Interviewer: The target is a bacterial SgcJ/EcaC family oxidoreductase, with this sequence: MAVEKLYDDAWNQGDAGMLSSFFTPDAVIINPHGEVVEGRDEFKDLMGSLFLSRFKGSIHESKILRIHFLQGGVAVVDGEATVTEMSEQGDRSVTVVRFTDVMVKDSGRWLISDTRAYVFAPNQQS

The starting minibinder is: SNIYTLKAFFDEKDKEIKFIYSVNGKNPKEYNFKEIIKLANSKDDILSIVIIAYLNGIMLLLL

Structure prediction before any mutation:
């Protein structure tokens, strides 16, 4: 569905709704800066204002490293997310974070109940 | 075990976000947002989990 500027704004709101629907209503989300988002509704509001504007000029890549089923309908997933950004001067910035999700199957759908993004402690730099 | 990779970027030509999904680097396929959401709702548990977790990984970097 191609969207003009007005339609782009409607797409962002629709995308936030669809993305937030993959979280449980009381999900807890912690980003790599230690900021906490509590609940599906708060997440939807944040993504509705940020998603498309944050995406332009960057390339995002994720790898799923491990899926560990704890029991029927419960899974723990480990992954790695990378964002590459390019300045107009050709400078390249790469940010890598790890994440861990706890997921539950509810009424035939997998949902995230908890997610944590983090970085490993830094190595000696000099 | 399998390595699942999702790449996401803004396609300036089509003015929308595109996704490239592959398993073990084989048969990469390009999806738009509606198409990737269909994969996230798959009856295949592994596929559903992977796509949802991957989308979450991307979103965590936006926050």
């Amino acid at each position: 569905m191609a969207v003009e500027k007005l339609y782009d704004d409607a797409w962002n709101q629709g995308d936030a709704g669809m993305l937030s629907s993959f979280f449980t209503p009381d999900a807890v989300i912690i980003n790599p800066h230690g900021e906490v988002v509590e609940g599906r509704d708060e997440f939807k509001d944040l993504m509705g204002s940020l998603f498309l504007s944050r995406f332009k000029g960057s390339i995002h890549e994720s790898k799923i490293l491990r899926i560990h089923f704890l029991q029927g309908g419960v899974a723990v997933v480990d992954g790695e997310a990378t964002v590459t950004e390019m300045s107009e001067q050709g400078d390249r910035s790469v940010t890598v974070v790890r994440f861990t999700d706890v997921m539950v199957k509810d009424s035939g759908r997998w949902l995230i109940s908890d997610t944590r993004a983090y970085v490993f402690a830094p190595n000696q730099q000099s | 075990s399998n390595i699942y990779t999702l790449k996401a970027f803004f396609d300036e030509k089509d003015k929308e976000i595109k996704f490239i999904y592959s398993v073990n680097g084989k048969n990469p396929k390009e999806y738009n947002f509606k198409e990737i959401i269909k994969l996230a709702n798959s009856k295949d548990d592994i596929l559903s989990i992977v796509i949802i977790a991957y989308l979450n990984g991307i979103m965590l970097l936006l926050l």

All structures and outcomes here are computed, and none is confirmed by experiment.

What happens when the binder changes glycine 57 to alanine and leucine 62 to methionine?

Designer: The pair comes out ahead in the prediction and enters the parent sequence, on which the next step builds. In the binder's second helix, Ala57 rests against target Phe99, which glycine only grazes. Met62 keeps target Phe51, Arg54 and Phe55 while trading Met47 for His60. Alanine may fill a gap and steady the helix, but neither substitution can be credited alone.

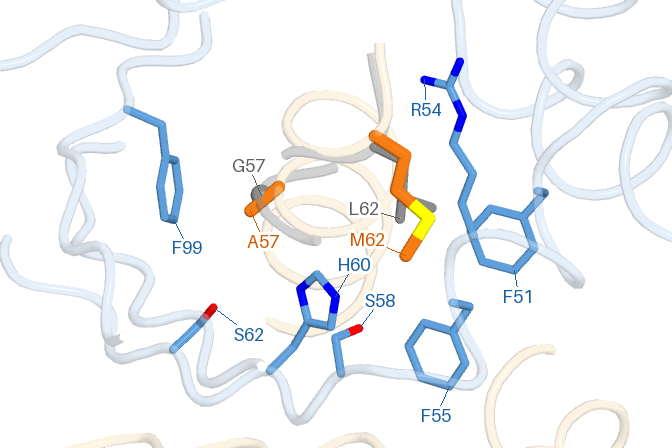
Glycine 57 to alanine and leucine 62 to methionine, with old side chains gray, new ones orange, and target residues including Phe55, His60 and Phe99 blue. Dashes in these pictures mark polar contacts in a single prediction; the text goes by what most predictions agree on, which may be fewer bonds.

Interviewer: What about alanine 53 to leucine with leucine 60 to serine?

Designer: They are expected to reduce affinity sharply and are dropped. On the same helix, Leu53 engages target Ile64, Val77, Asp101 and Met103, where alanine makes little contact. Ser60, however, loses leucine's packing against target Asn31, Thr115 and Ala117. Crowding at 53, a cavity at 60, or both could be responsible.

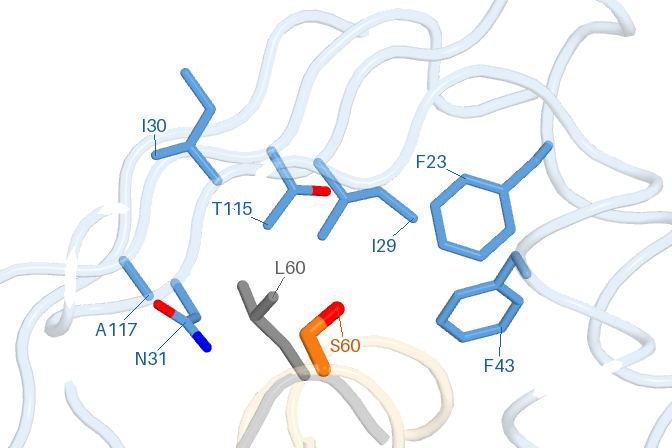
Leucine 60 to serine, near target Asn31, Thr115 and Ala117.

Interviewer: And isoleucine 46 to methionine with leucine 55 to glutamine?

Designer: That step comes out far behind in the prediction, so the parent sequence stands. Both second-helix positions keep their target partners, Ile67 and Phe69 for 46 and Leu19 for 55, though binder Ile49 loses target Ile67. A polar amide may suit Leu19 poorly, or flexible methionine may pack less firmly; their effects cannot be separated.

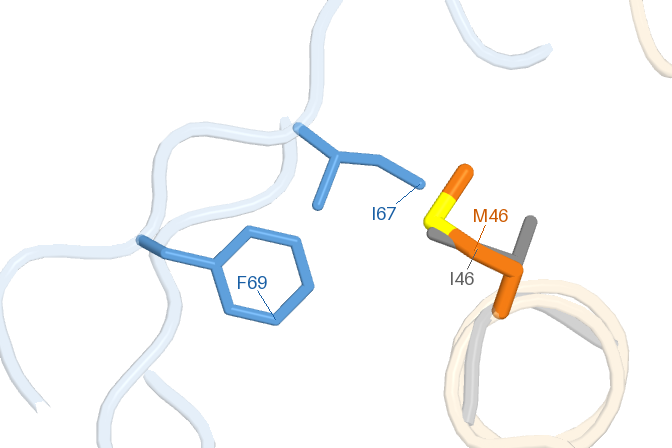
Isoleucine 46 to methionine, beside target Ile67 and Phe69.

Interviewer: How does lysine 15 to aspartate fare?

Designer: It is predicted to be harmless, but brings no gain and isn't kept. This second-strand residue loses its backbone hydrogen bond to target Tyr7, and aspartate finds no lasting partner. Apparently neither that bond nor the positive charge matters much.

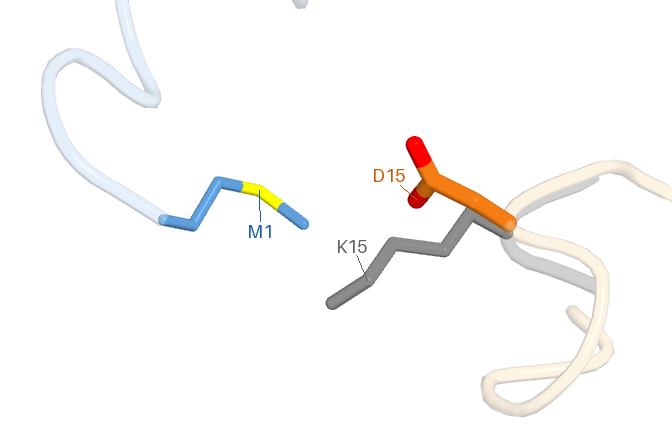
Lysine 15 to aspartate, with target Met1.

Interviewer: What does isoleucine 17 to leucine do?

Designer: It comes out level in the prediction, so isoleucine stays. From the second strand, leucine still reaches target Trp11, Phe51 and Phe55 but lets go of Leu52. This largely aromatic patch seems to accept either branching pattern.

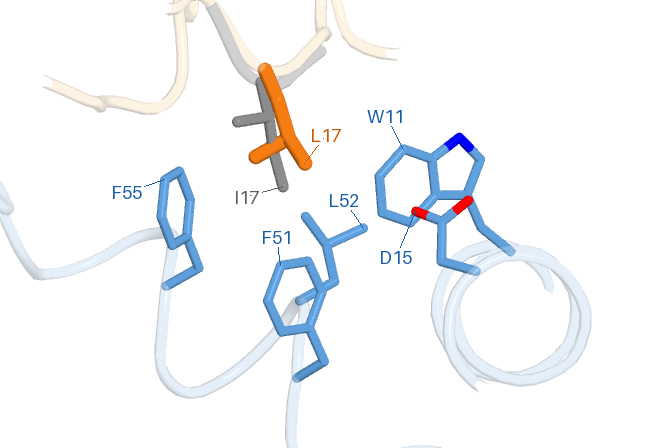
Isoleucine 17 to leucine, among target Trp11, Phe51, Leu52 and Phe55.

Interviewer: And asparagine 27 to aspartate?

Designer: Affinity is expected to stay about the same, and the substitution is left out. Neither side chain touches the target consistently from this binder loop, which probably explains why the added charge matters so little.

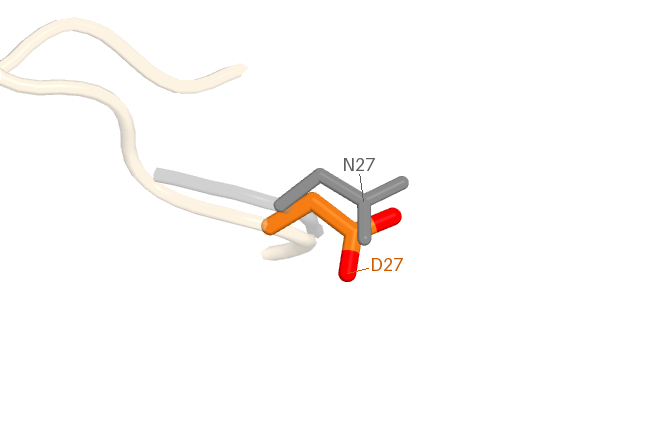
Asparagine 27 to aspartate, with no target residue near enough to draw.

Interviewer: What follows from asparagine 56 to glycine?

Designer: This is predicted to be helpful and joins the parent sequence. In the second helix, Asn56 hydrogen-bonds to target Asp101 and Thr115 and lies against Phe23 and Ile112. Glycine gives up the bonds and nearly all that packing. Meanwhile, binder Met62 picks up target Met47, and binder Leu63 picks up target Val37. Perhaps the helix seats better without the side chain, or those bonds never repay the cost of burying an amide.

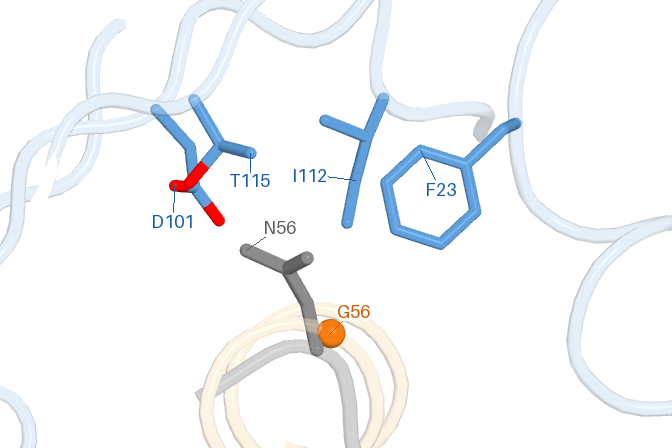
Asparagine 56 to glycine, near target Phe23, Asp101, Ile112 and Thr115.

Interviewer: How about aspartate 45 to glutamate?

Designer: The prediction is essentially unchanged, so aspartate remains. Early in the second helix, either acid forms a salt bridge with target Lys105 and both hydrogen-bonds to and leans on target Trp110. The site appears to tolerate a longer link to the carboxylate.

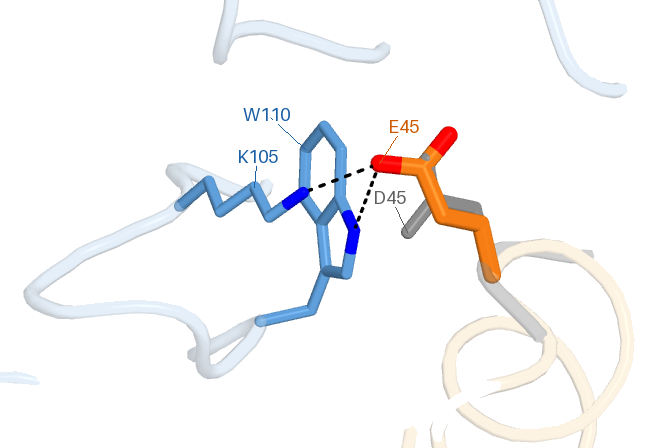
Aspartate 45 to glutamate, beside target Lys105 and Trp110.

Interviewer: And phenylalanine 33 to tyrosine?

Designer: It is predicted to be harmless, without earning a place. This first-helix ring keeps target Asp15 and Leu19, exchanges Met18 for Trp11, and adds a hydrogen bond to Asp15. That bond may merely replace bonds to water.

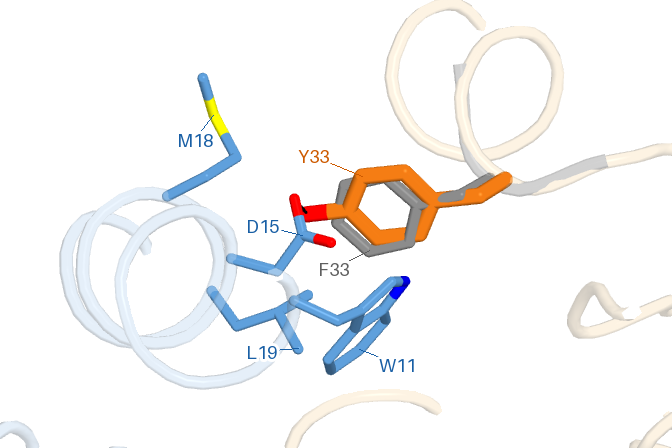
Phenylalanine 33 to tyrosine, with target Trp11, Asp15, Met18 and Leu19.

Interviewer: What happens with isoleucine 17 to valine?

Designer: Valine comes out neither ahead nor behind in the prediction and isn't adopted. The shorter side chain holds target Trp11 and Phe55 but no longer reaches Phe51 or Leu52. Together with leucine's result, this suggests some freedom in hydrophobic size and shape here.

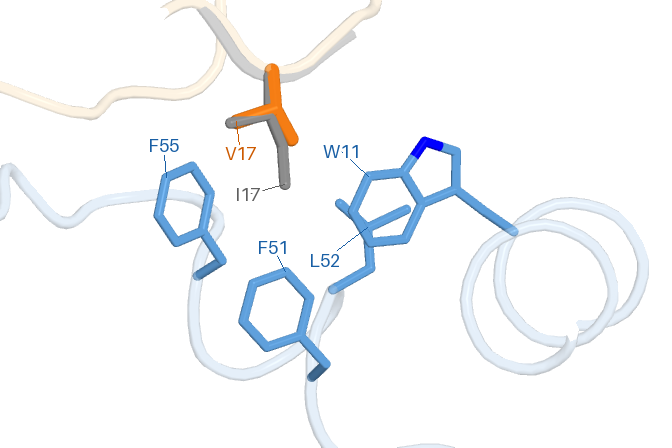
Isoleucine 17 to valine, near target Trp11, Phe51, Leu52 and Phe55.

Interviewer: What about serine 48 to tyrosine?

Designer: It is predicted to be harmful, so serine stays. On the second helix, Ser48 only brushes target Trp110, whereas tyrosine lies against Arg109 and Trp110 and hydrogen-bonds to the latter's backbone. But binder Ala40 and Asn41 lose target Phe22, and binder Ile46 loses target Ile67. The ring may win its contacts by displacing its neighbours.

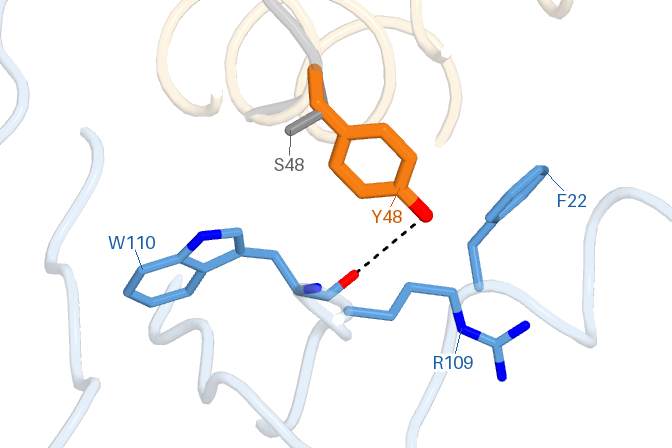
Serine 48 to tyrosine, with target Phe22, Arg109 and Trp110.

Interviewer: And leucine 63 to phenylalanine?

Designer: Little change in affinity is expected, and leucine is retained. At the binder's tail, phenylalanine adds target Ile29 and Glu35 and a backbone hydrogen bond to Asn31, but loses Met47. Binder Leu60 also loses target Ile29, so gains and losses may cancel.

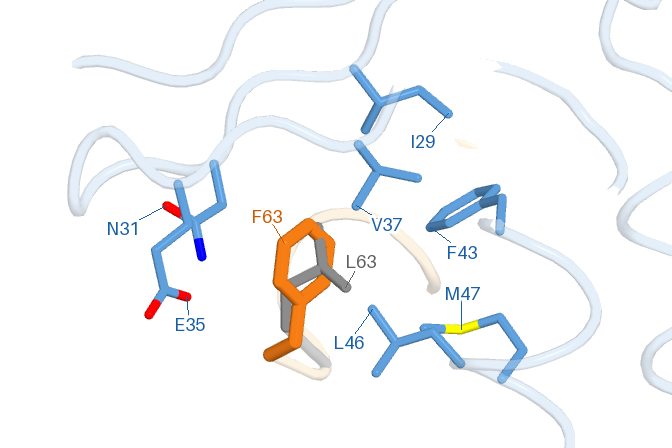
Leucine 63 to phenylalanine, among target Ile29, Asn31, Glu35, Val37 and Met47.

Interviewer: How does serine 48 to leucine compare with the parent sequence?

Designer: It comes out far behind in the prediction and is discarded. Leucine makes fuller contact with target Trp110 than serine does, while binder Asn41 again loses target Phe22. Both replacements suggest that bulk is unwelcome here, though the contacts don't explain why leucine costs so much.

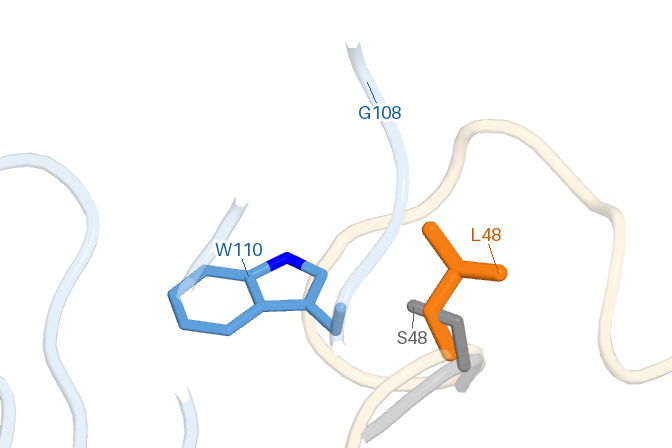
Serine 48 to leucine, beside target Gly108 and Trp110.

Interviewer: What about aspartate 45 to alanine together with alanine 53 to leucine?

Designer: This step is expected to reduce affinity, and neither substitution is kept. Ala45 forfeits the salt bridge to target Lys105 and the hydrogen bond to Trp110. Leu53 presses against target Ile64, Val77, Phe99, Asp101 and Met103, which alanine only skims. Losing the charge pair could hurt, as could forcing leucine beside an acid. Leu53 appears in both this setback and an earlier one, but never alone.

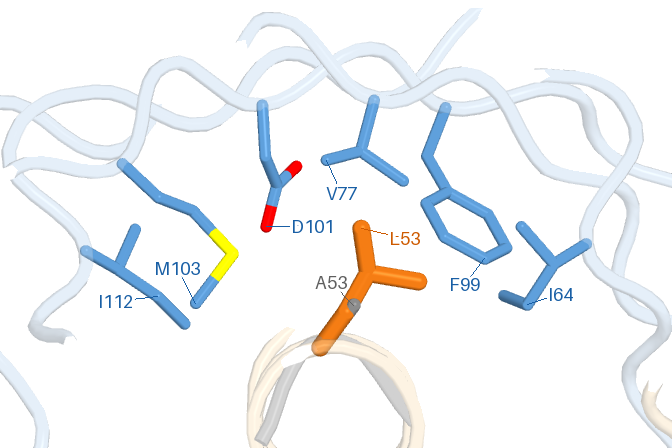
Alanine 53 to leucine, among target Ile64, Val77, Phe99, Asp101 and Met103.

Interviewer: And isoleucine 58 to methionine?

Designer: That is predicted to be harmless, with no benefit to carry forward. Either residue reaches target Phe51, Phe55 and His60 from the second helix, suggesting that these rings accept a flexible hydrophobic chain as readily as a branched one.

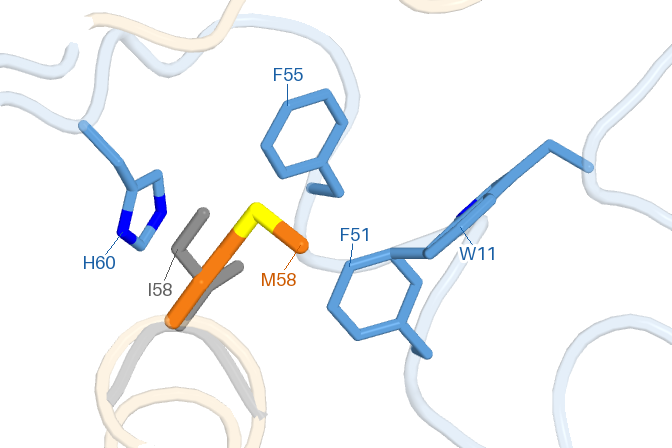
Isoleucine 58 to methionine, near target Phe51, Phe55 and His60.

Interviewer: What does alanine 8 to glycine do?

Designer: It is expected to enhance affinity and enters the parent sequence. In the first strand, Gly8 preserves the main-chain hydrogen bond with target His60 but gives up alanine's contact with Phe55. Binder Ile3 gains target Leu65, while some other contacts lapse, including binder Phe10 with target Phe55. Removing the methyl may let the strand settle differently, but the contacts don't clearly explain the gain.

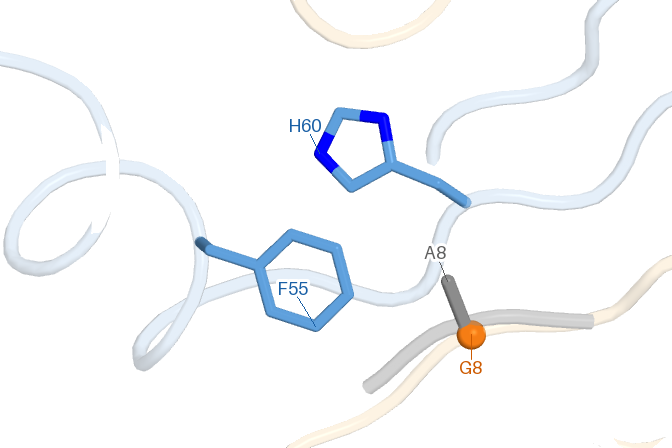
Alanine 8 to glycine, beside target Phe55 and His60.

Interviewer: Which design is best overall?

Designer: The one combining alanine 8 to glycine, asparagine 56 to glycine, glycine 57 to alanine and leucine 62 to methionine. It comes out far ahead of the start in the prediction, with a confidently modelled interface.

Its sequence is: SNIYTLKGFFDEKDKEIKFIYSVNGKNPKEYNFKEIIKLANSKDDILSIVIIAYLGAIMLLML

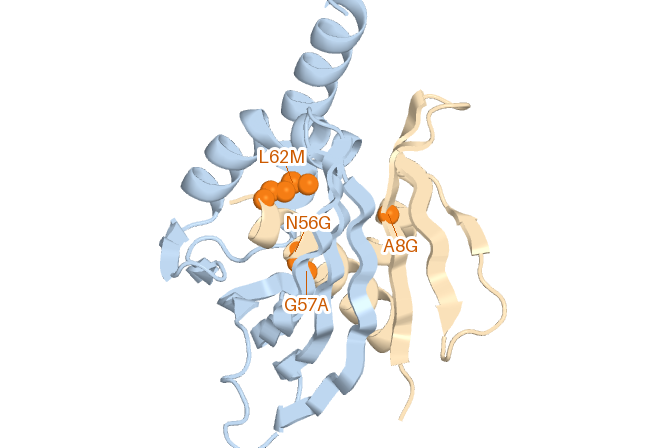
The final complex, with the target pale blue, the binder pale orange and side chains that differ from the start as orange spheres.

Interviewer: So what does this target want from a binder?

Designer: The predictions favor a paired strand and a largely hydrophobic helix. Binder positions 4, 6 and 8 bond through their backbones to target Ile64, Ser62 and His60. Along the second helix, Ile46, Ile49 and Ile52 together cover target Ile67, Phe69, Met103 and Trp110, and nonpolar residues at 55 and 58 through 63 continue the packing. An acid at 45, of either length, pairs with target Lys105. An aliphatic residue at 17 and an aromatic one at 33 meet the surface around target Trp11, with some latitude in shape.

Small residues are favored elsewhere in the binder: glycine at 8 and 56, serine at 48, and alanine at 57 when accompanied by Met62. The predictions argue against bulk at 48. Less certainly, because they come in pairs, they disfavor leucine at 53, polar residues at 55 or 60, methionine at 46 and losing the acid at 45. Extra contacts or hydrogen bonds alone do not reliably improve predicted affinity; a side chain seems to need to fit without disturbing the packing around it.